# Shaping a minibinder for an HxlR family regulator

A tyrosine on a helix, with an arginine just before it, marks the site studied here on an HxlR family transcriptional regulator from Bacillota. Every structure and binding outcome below is computed, not measured.

Target sequence: MYKRKMEPDIRCPLEYGLEIFGGKWKSRIICVLSAKKILRYSELRQEMSNITDAVLASTLKELITDGIVERKSYDEILPRVEYSLTEKGLSVVPILQSICKWSGIFYKEDTENVMPHCQKCNHRGGFYI

Starting binder sequence: SKARILELLQYVVDYYAVLLPFETRAAIAKRTRRRMAATDDIDELERILLEARREFEEAYRNQ

The predicted pose of the binder on its target:
């Protein structure tokens, strides 16, 4: 019998949550899909800024496996696939908003590298104080 | 047109983005794009696209 020695060492609900939606790429995908609702893969890549195709594909697969993102494929002449948040994925959004609220107390707004989505969210979309 | 066929190839590549390991998907895509770059013959480009679709399907079925 073969065991994988690289399984995550999860010891509490916080660590589980961080495995499921933690990190730069997972949180960005969740935020983008929260705002845009439904995107094709190429559209999601365009929204993500500076993500490689390899990282997007692997990150998206993890989110799908964990039940955060839903992949819908359509039986059409031209193959079409769409990505959106599940109800579980939507339940993460208030958690991320709380992180944005806390961070906003300490993070100066005047950086020029803020993602286009975050720019709108900071003052128009309500993710931010 | 050649541009349209390249667009259709990208749709196929994107369809398999989470279904195949990245290296498998990237290898098929890279090889297919090299073949398409070598010709402007639309009939040949369409044949290359169909062959690529079969390669992706076979890879998915065999994992």
């Amino acid at each position: 019998m073969y065991k994988r020695k690289m399984e995550p060492d999860i010891r509490c609900p916080l660590e589980y949550g961080l495995e499921i939606f933690g990190g730069k790429w997972k949180s960005r995908i969740i935020c983008v899909l929260s705002a845009k609702k439904i995107l094709r893969y190429s559209e999601l890549r365009q929204e993500m800024s500076n993500i490689t195709d390899a990282v997007l594909a692997s990150t998206l697969k993890e989110l799908i496996t964990d039940g955060i993102v839903e992949r819908k494929s359509y039986d059409e002449i031209l193959p079409r696939v769409e990505y959106s948040l599940t109800e579980k994925g939507l339940s993460v959004v208030p958690i991320l908003q709380s992180i944005c609220k806390w961070s906003g107390i300490f993070y100066k707004e005047d950086t020029e590298n803020v993602m286009p989505h975050c720019q709108k969210c900071n003052h128009r979309g309500g993710f931010y104080i | 047109s050649k541009a349209r066929i390249l667009e259709l190839l990208q749709y196929v590549v994107d369809y398999y983005a989470v279904l195949l390991p990245f290296e498998t998907r990237a290898a098929i895509a890279k090889r297919t794009r090299r073949r398409m770059a070598a010709t402007d013959d639309i009939d040949e480009l369409e044949r290359i696209l169909l062959e690529a679709r079969r390669e992706f399907e076979e890879a998915y079925r065999n994992q």

The 63-residue binder meets the target with two helices and their connecting loop. Each trial alters the incumbent, the best design so far. Residues belong to the binder unless marked as the target's.

## Trial 1

Lys30, on helix 2, makes no lasting target contact. Does reversing its charge with K30E matter?

Prediction: The change is predicted to be about neutral and is not kept. Glu30 also stays clear of the target, which probably explains why.

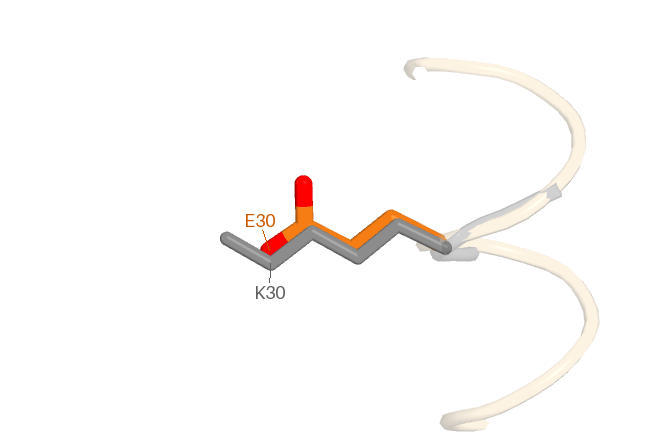
K30E, with the old side chain gray and the new one orange; target residues, blue in other close-ups, are too distant to appear. Dashes in these pictures mark polar contacts in a single prediction; the description keeps to bonds found in a majority of the models.

## Trial 2

Arg25, on helix 2, forms a salt bridge with target Asp53. What does R25P do?

Prediction: The modelled interaction gets weaker, and no reliable placement emerges. Proline cannot form the bridge and may also distort the helix.

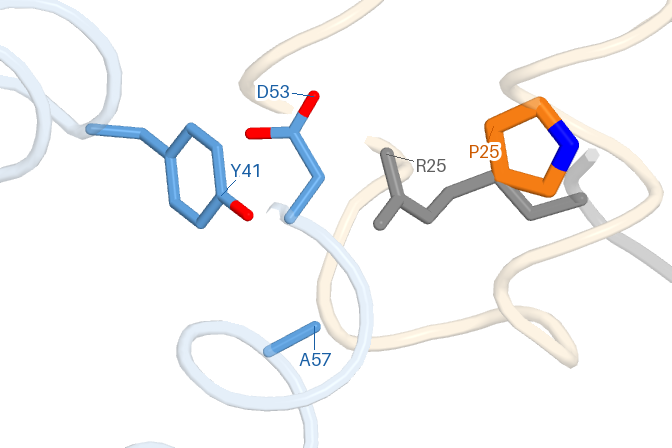
R25P beside target Tyr41, Asp53 and Ala57.

## Trial 3

Tyr11, on helix 1, hydrogen-bonds to target Arg40 and rests against target Leu78. How does Y11Q fare?

Prediction: The variant is a better predicted binder and becomes the incumbent. Gln11 only grazes target Leu78 and Pro79, so the contacts do not explain the gain.

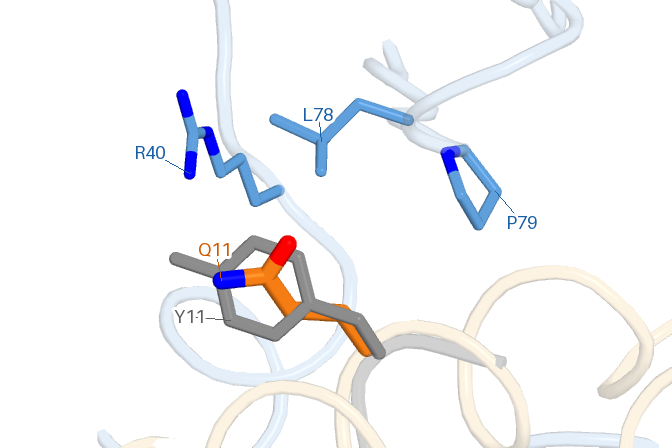
Y11Q beside target Arg40, Leu78 and Pro79.

## Trial 4

On helix 2, Phe22 lies against target Asp53 and Ala54, while Arg25 pairs with that aspartate. What follows from F22A+R25F?

Prediction: The design is predicted to bind more tightly, and both changes stay. Ala22 meets target Ala54 and Ser58, and Phe25 meets target Tyr41, Asp53 and Ala57. Glu7 gains a salt bridge to target Arg40, and Val13 reaches target Tyr41. The ring may bury more surface in its new position, though neither change is tested alone.

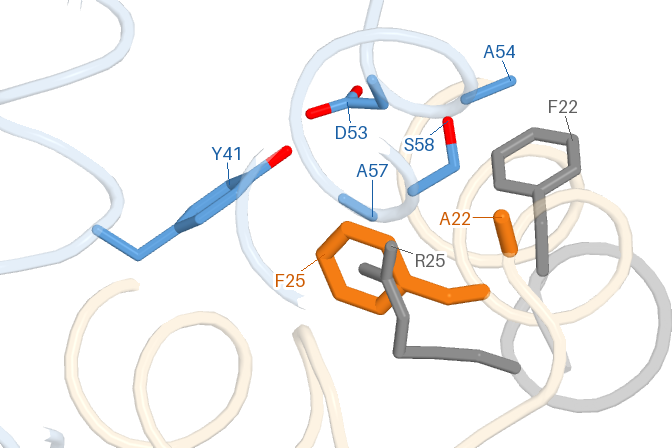
F22A+R25F beside target Tyr41, Asp53, Ala54, Ala57 and Ser58.

## Trial 5

Ala22 sits against target Ala54 and Ser58, and Phe25 against target Tyr41, Asp53 and Ala57. What about A22I+F25Q?

Prediction: This is a far poorer predicted binder, with no dependable pose. Branched isoleucine may crowd its neighbours, or polar glutamine may replace the ring poorly.

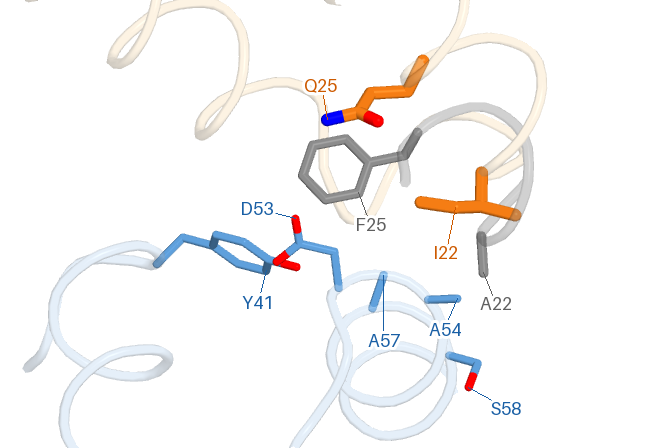
A22I+F25Q beside target Tyr41, Ala54, Ala57 and Ser58.

## Trial 6

Phe25 contacts target Tyr41, and neighbouring Ala26 touches target Asp53 and Ala54. How does F25S+A26M compare?

Prediction: The pair is predicted to be strongly deleterious, leaving the binder's placement uncertain. Serine probably leaves a gap that a longer side chain next door cannot fill.

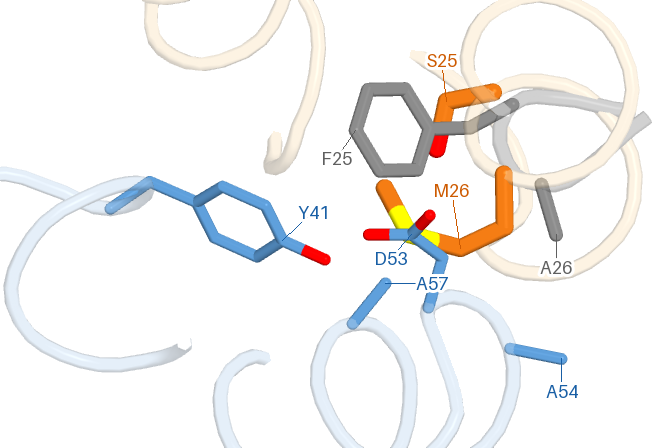
F25S+A26M laid onto the incumbent's pose, with target Tyr41, Asp53, Ala54 and Ala57.

## Trial 7

On helix 1, Gln11 touches target Leu78. Tyr15 contacts target Pro79 and Val81 and makes a backbone hydrogen bond to target Arg71. What does Q11D+Y15W bring?

Prediction: The variant is predicted to bind more weakly. Trp15 keeps the backbone bond and meets target Ser73 and Val81. Asp11 gains a salt bridge to target Arg40 while Glu7 loses its own, suggesting that the acids compete.

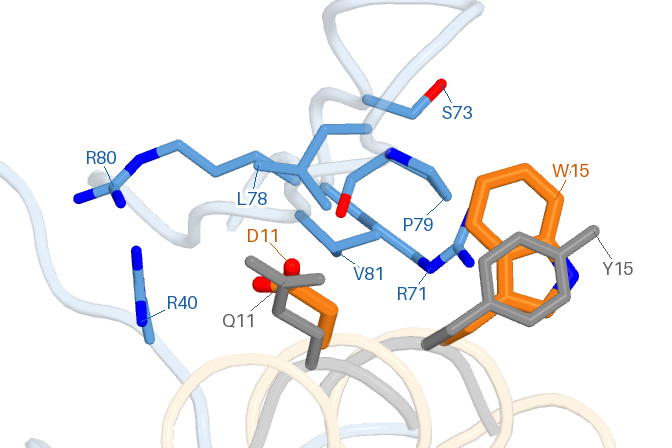
Q11D+Y15W beside target Arg40, Arg71, Ser73, Leu78 and Val81.

## Trial 8

Phe25 leans on target Tyr41. Farther along helix 2, Arg33 pairs with target Asp53 but lies against the like-charged target Arg45. What happens with F25N+R33L?

Prediction: The modelled interaction gets much weaker, without a trustworthy pose. Losing the ring, the salt bridge or both may outweigh any relief from repulsion.

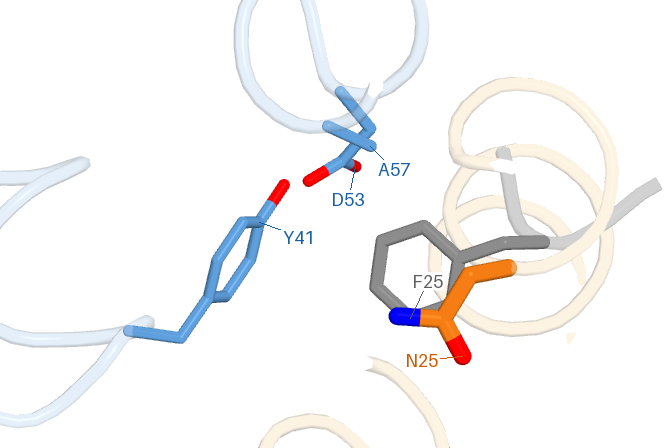
F25N laid onto the incumbent's pose, with target Tyr41, Asp53 and Ala57.

## Trial 9

Glu23, on helix 2, just brushes target Ala54, while Phe25 contacts target Tyr41, Asp53 and Ala57. Where does E23V+F25N lead?

Prediction: The result is a far poorer predicted binder. Neither new residue holds a target contact, and the binder shifts, parting Glu7 from target Arg40 and Val13 from target Tyr41. This suggests that Phe25 helps position the whole binder.

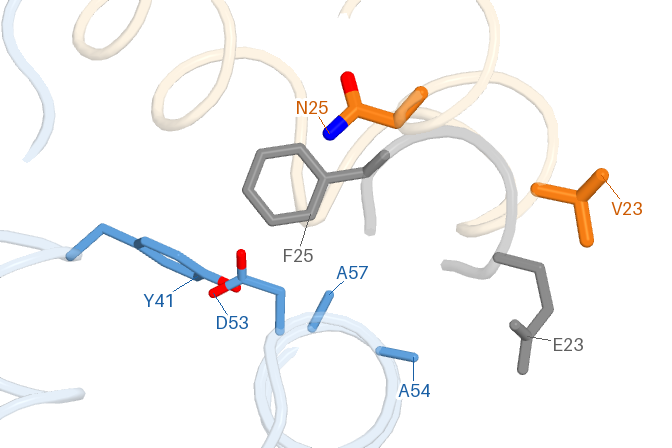
E23V+F25N with target Tyr41, Asp53, Ala54 and Ala57.

## Trial 10

Gln11 touches target Leu78, and Phe25 lies by target Tyr41 and Ala57. How does Q11Y+F25H perform?

Prediction: It is predicted to bind much more weakly and cannot be placed reliably. Histidine may be too small and polar to replace phenylalanine, although the two changes cannot be separated here.

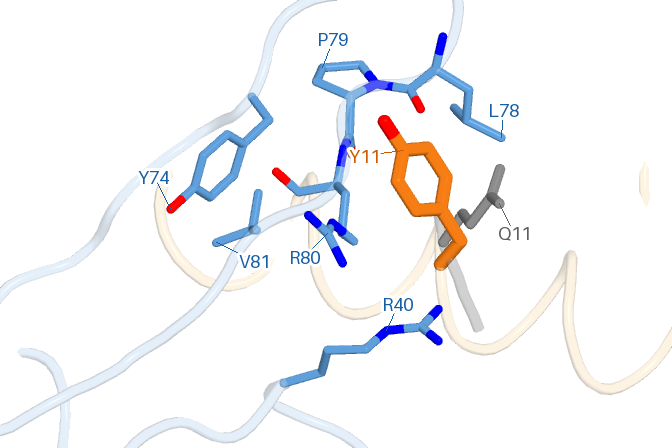
Q11Y laid onto the incumbent's pose, with target Arg40, Leu78, Pro79 and Arg80.

## Trial 11

Gln10, on helix 1, touches target Ser42, and Arg33 contacts target Arg45 and Asp53. What does Q10N+R33Y do?

Prediction: The modelled interaction gets stronger, giving a new incumbent. Asn10 still touches target Ser42, while Tyr33 rests on target Arg45 and hydrogen-bonds to it. Exchanging a repelling charge for a ring plausibly helps, but Asn10 may contribute too.

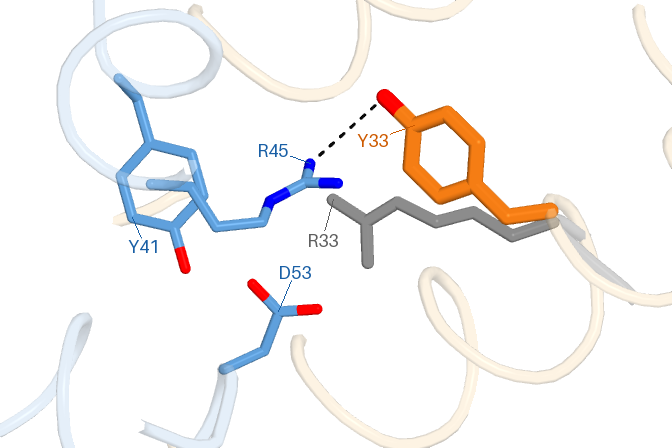
R33Y beside target Tyr41, Arg45 and Asp53.

## Trial 12

Gln11 now only skims target Arg40 and Leu78. What does Q11D do alone?

Prediction: The change is predicted to be deleterious. Asp11 again replaces Glu7 as the partner of target Arg40, so the added charge apparently just trades one salt bridge for another.

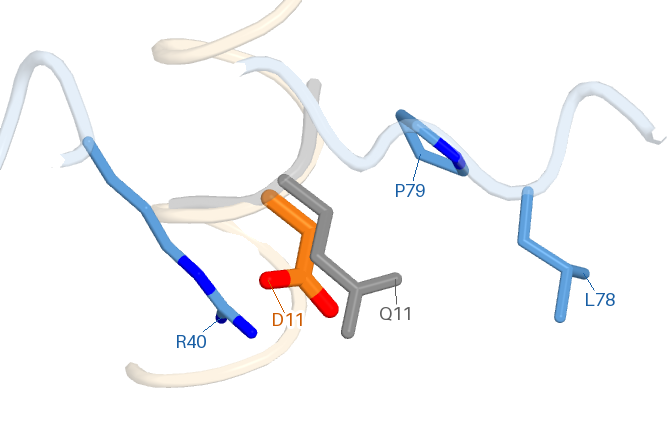
Q11D beside target Arg40, Leu78 and Pro79.

## Trial 13

Gln11 lightly touches target Arg40 and Leu78, and Ala26 sits against target Asp53 and Ala54. What comes of Q11Y+A26G?

Prediction: The pair is predicted to be beneficial and is carried forward. Tyr11 spreads over target Arg40, Leu78, Pro79 and Arg80. Gly26 makes little contact, Ala29 reaches target Asp53, and Tyr33 loses its hydrogen bond. Since removing Tyr11 was favored earlier, either its value depends on context or glycine supplies the gain.

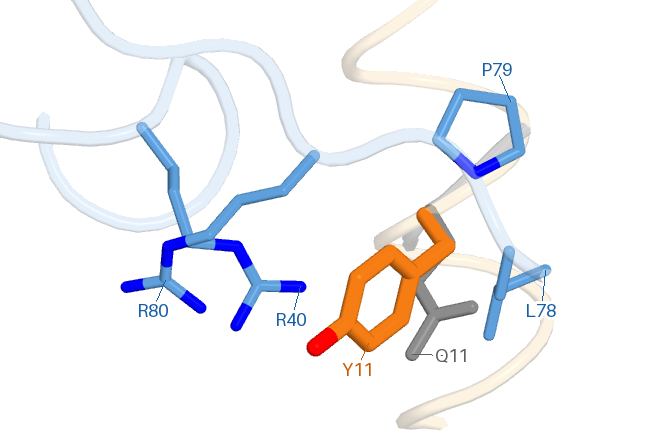
Q11Y beside target Arg40, Leu78, Pro79 and Arg80.

## Trial 14

Tyr33 rests on target Arg45. How does Y33Q fare?

Prediction: The variant is a poorer predicted binder. Gln33 scarcely reaches target Arg45 and Asp53, and Tyr11 loses its packing against target Pro79 and Arg80. A broad ring probably supports the arginine better than a flexible amide does.

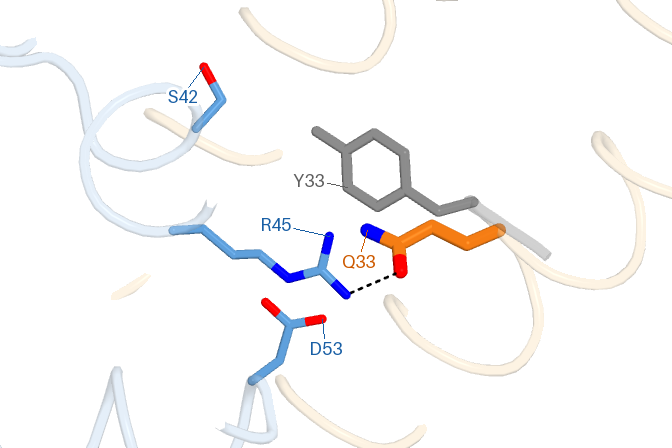
Y33Q beside target Ser42, Arg45 and Asp53.

## Trial 15

Val18, in the loop, nestles among target Leu60, Lys61, Ile64 and Tyr83, and Ala22 meets target Ala54 and Ser58. What follows from V18D+A22Y?

Prediction: The modelled interaction gets far weaker, and no convincing pose remains. Burying a charge in a largely nonpolar patch is probably costly, and tyrosine may fit poorly alongside Phe25.

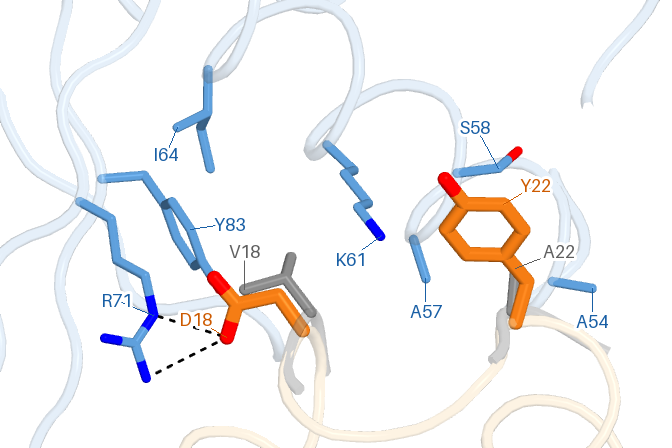
V18D+A22Y beside target Ala54, Ser58, Lys61, Ile64 and Tyr83.

## Trial 16

On helix 1, Leu8 grazes target Leu78, and Ala17 touches target Tyr41. What about L8H+A17L?

Prediction: The design is predicted to bind far more weakly. His8 remains peripheral, while Leu17 keeps target Tyr41 and adds target Lys61. Tyr11 loses its packing on target Arg40, and Asp14 exchanges its bond to the backbone of target Ser42 for other contacts. Leucine's bulk may displace the helix, though His8 could share responsibility.

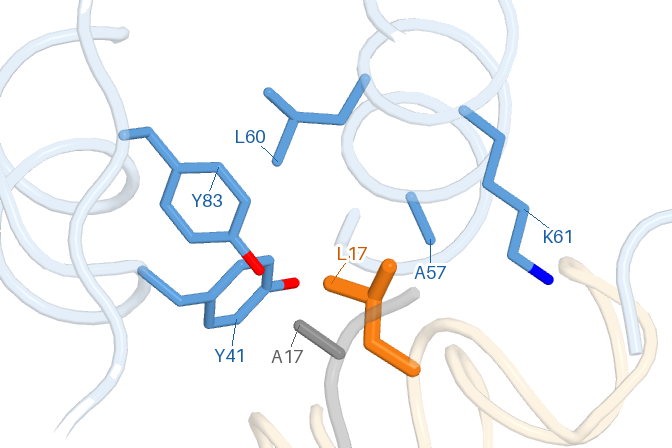
A17L beside target Tyr41, Ala57, Leu60, Lys61 and Tyr83.

## Trial 17

Asn10 contacts target Ser42, and Phe25 contacts target Tyr41 and Ala57. What does N10R+F25Q do?

Prediction: The changes are predicted to be strongly deleterious, with no reliable placement. Ring loss is again a likely cause, and target Arg40 may also repel Arg10.

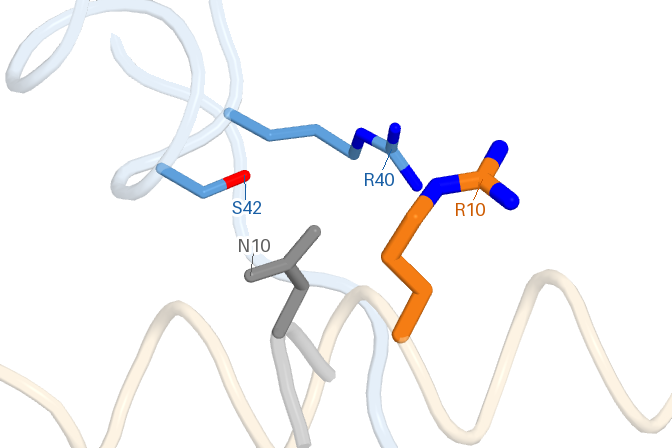
N10R beside target Arg40 and Ser42.

## What this target wants

The best design comes from trial 13 and is a far better predicted binder than the start. It carries Q10N+F22A+R25F+A26G+R33Y, with Tyr11 restored.

Final binder sequence: SKARILELLNYVVDYYAVLLPAETFGAIAKRTYRRMAATDDIDELERILLEARREFEEAYRNQ

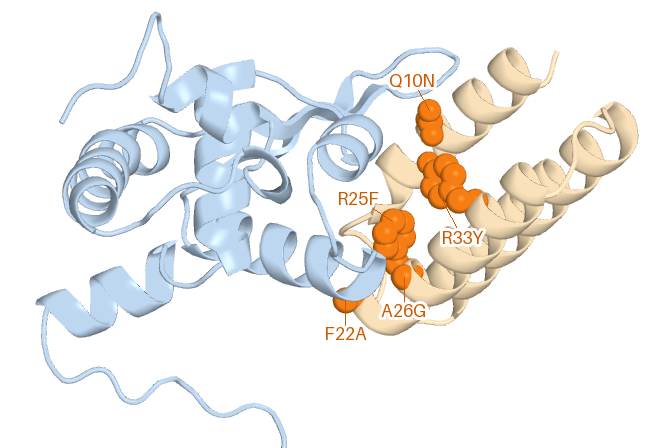
The final complex, with the target pale blue, the binder pale orange and side chains that differ from the start as orange spheres.

The predictions favor surrounding target Tyr41 with nonpolar side chains: Phe25, Val13 and a small Ala17. The preferred design also keeps hydrophobic Val18 by target Leu60 and Ile64, small residues at 22 and 26, and an aromatic ring at 33 against target Arg45. On helix 1, acidic Glu7 and Asp14 pair with target Arg40, while Tyr11 and Tyr15 cover the region around target Pro79.

The predictions disfavor proline or smaller polar residues at 25, aspartate at 11 and glutamine at 33, and possibly charge at 18 or bulk at 17 and 22. Many of these preferences come from paired changes, so each residue's share remains an inference.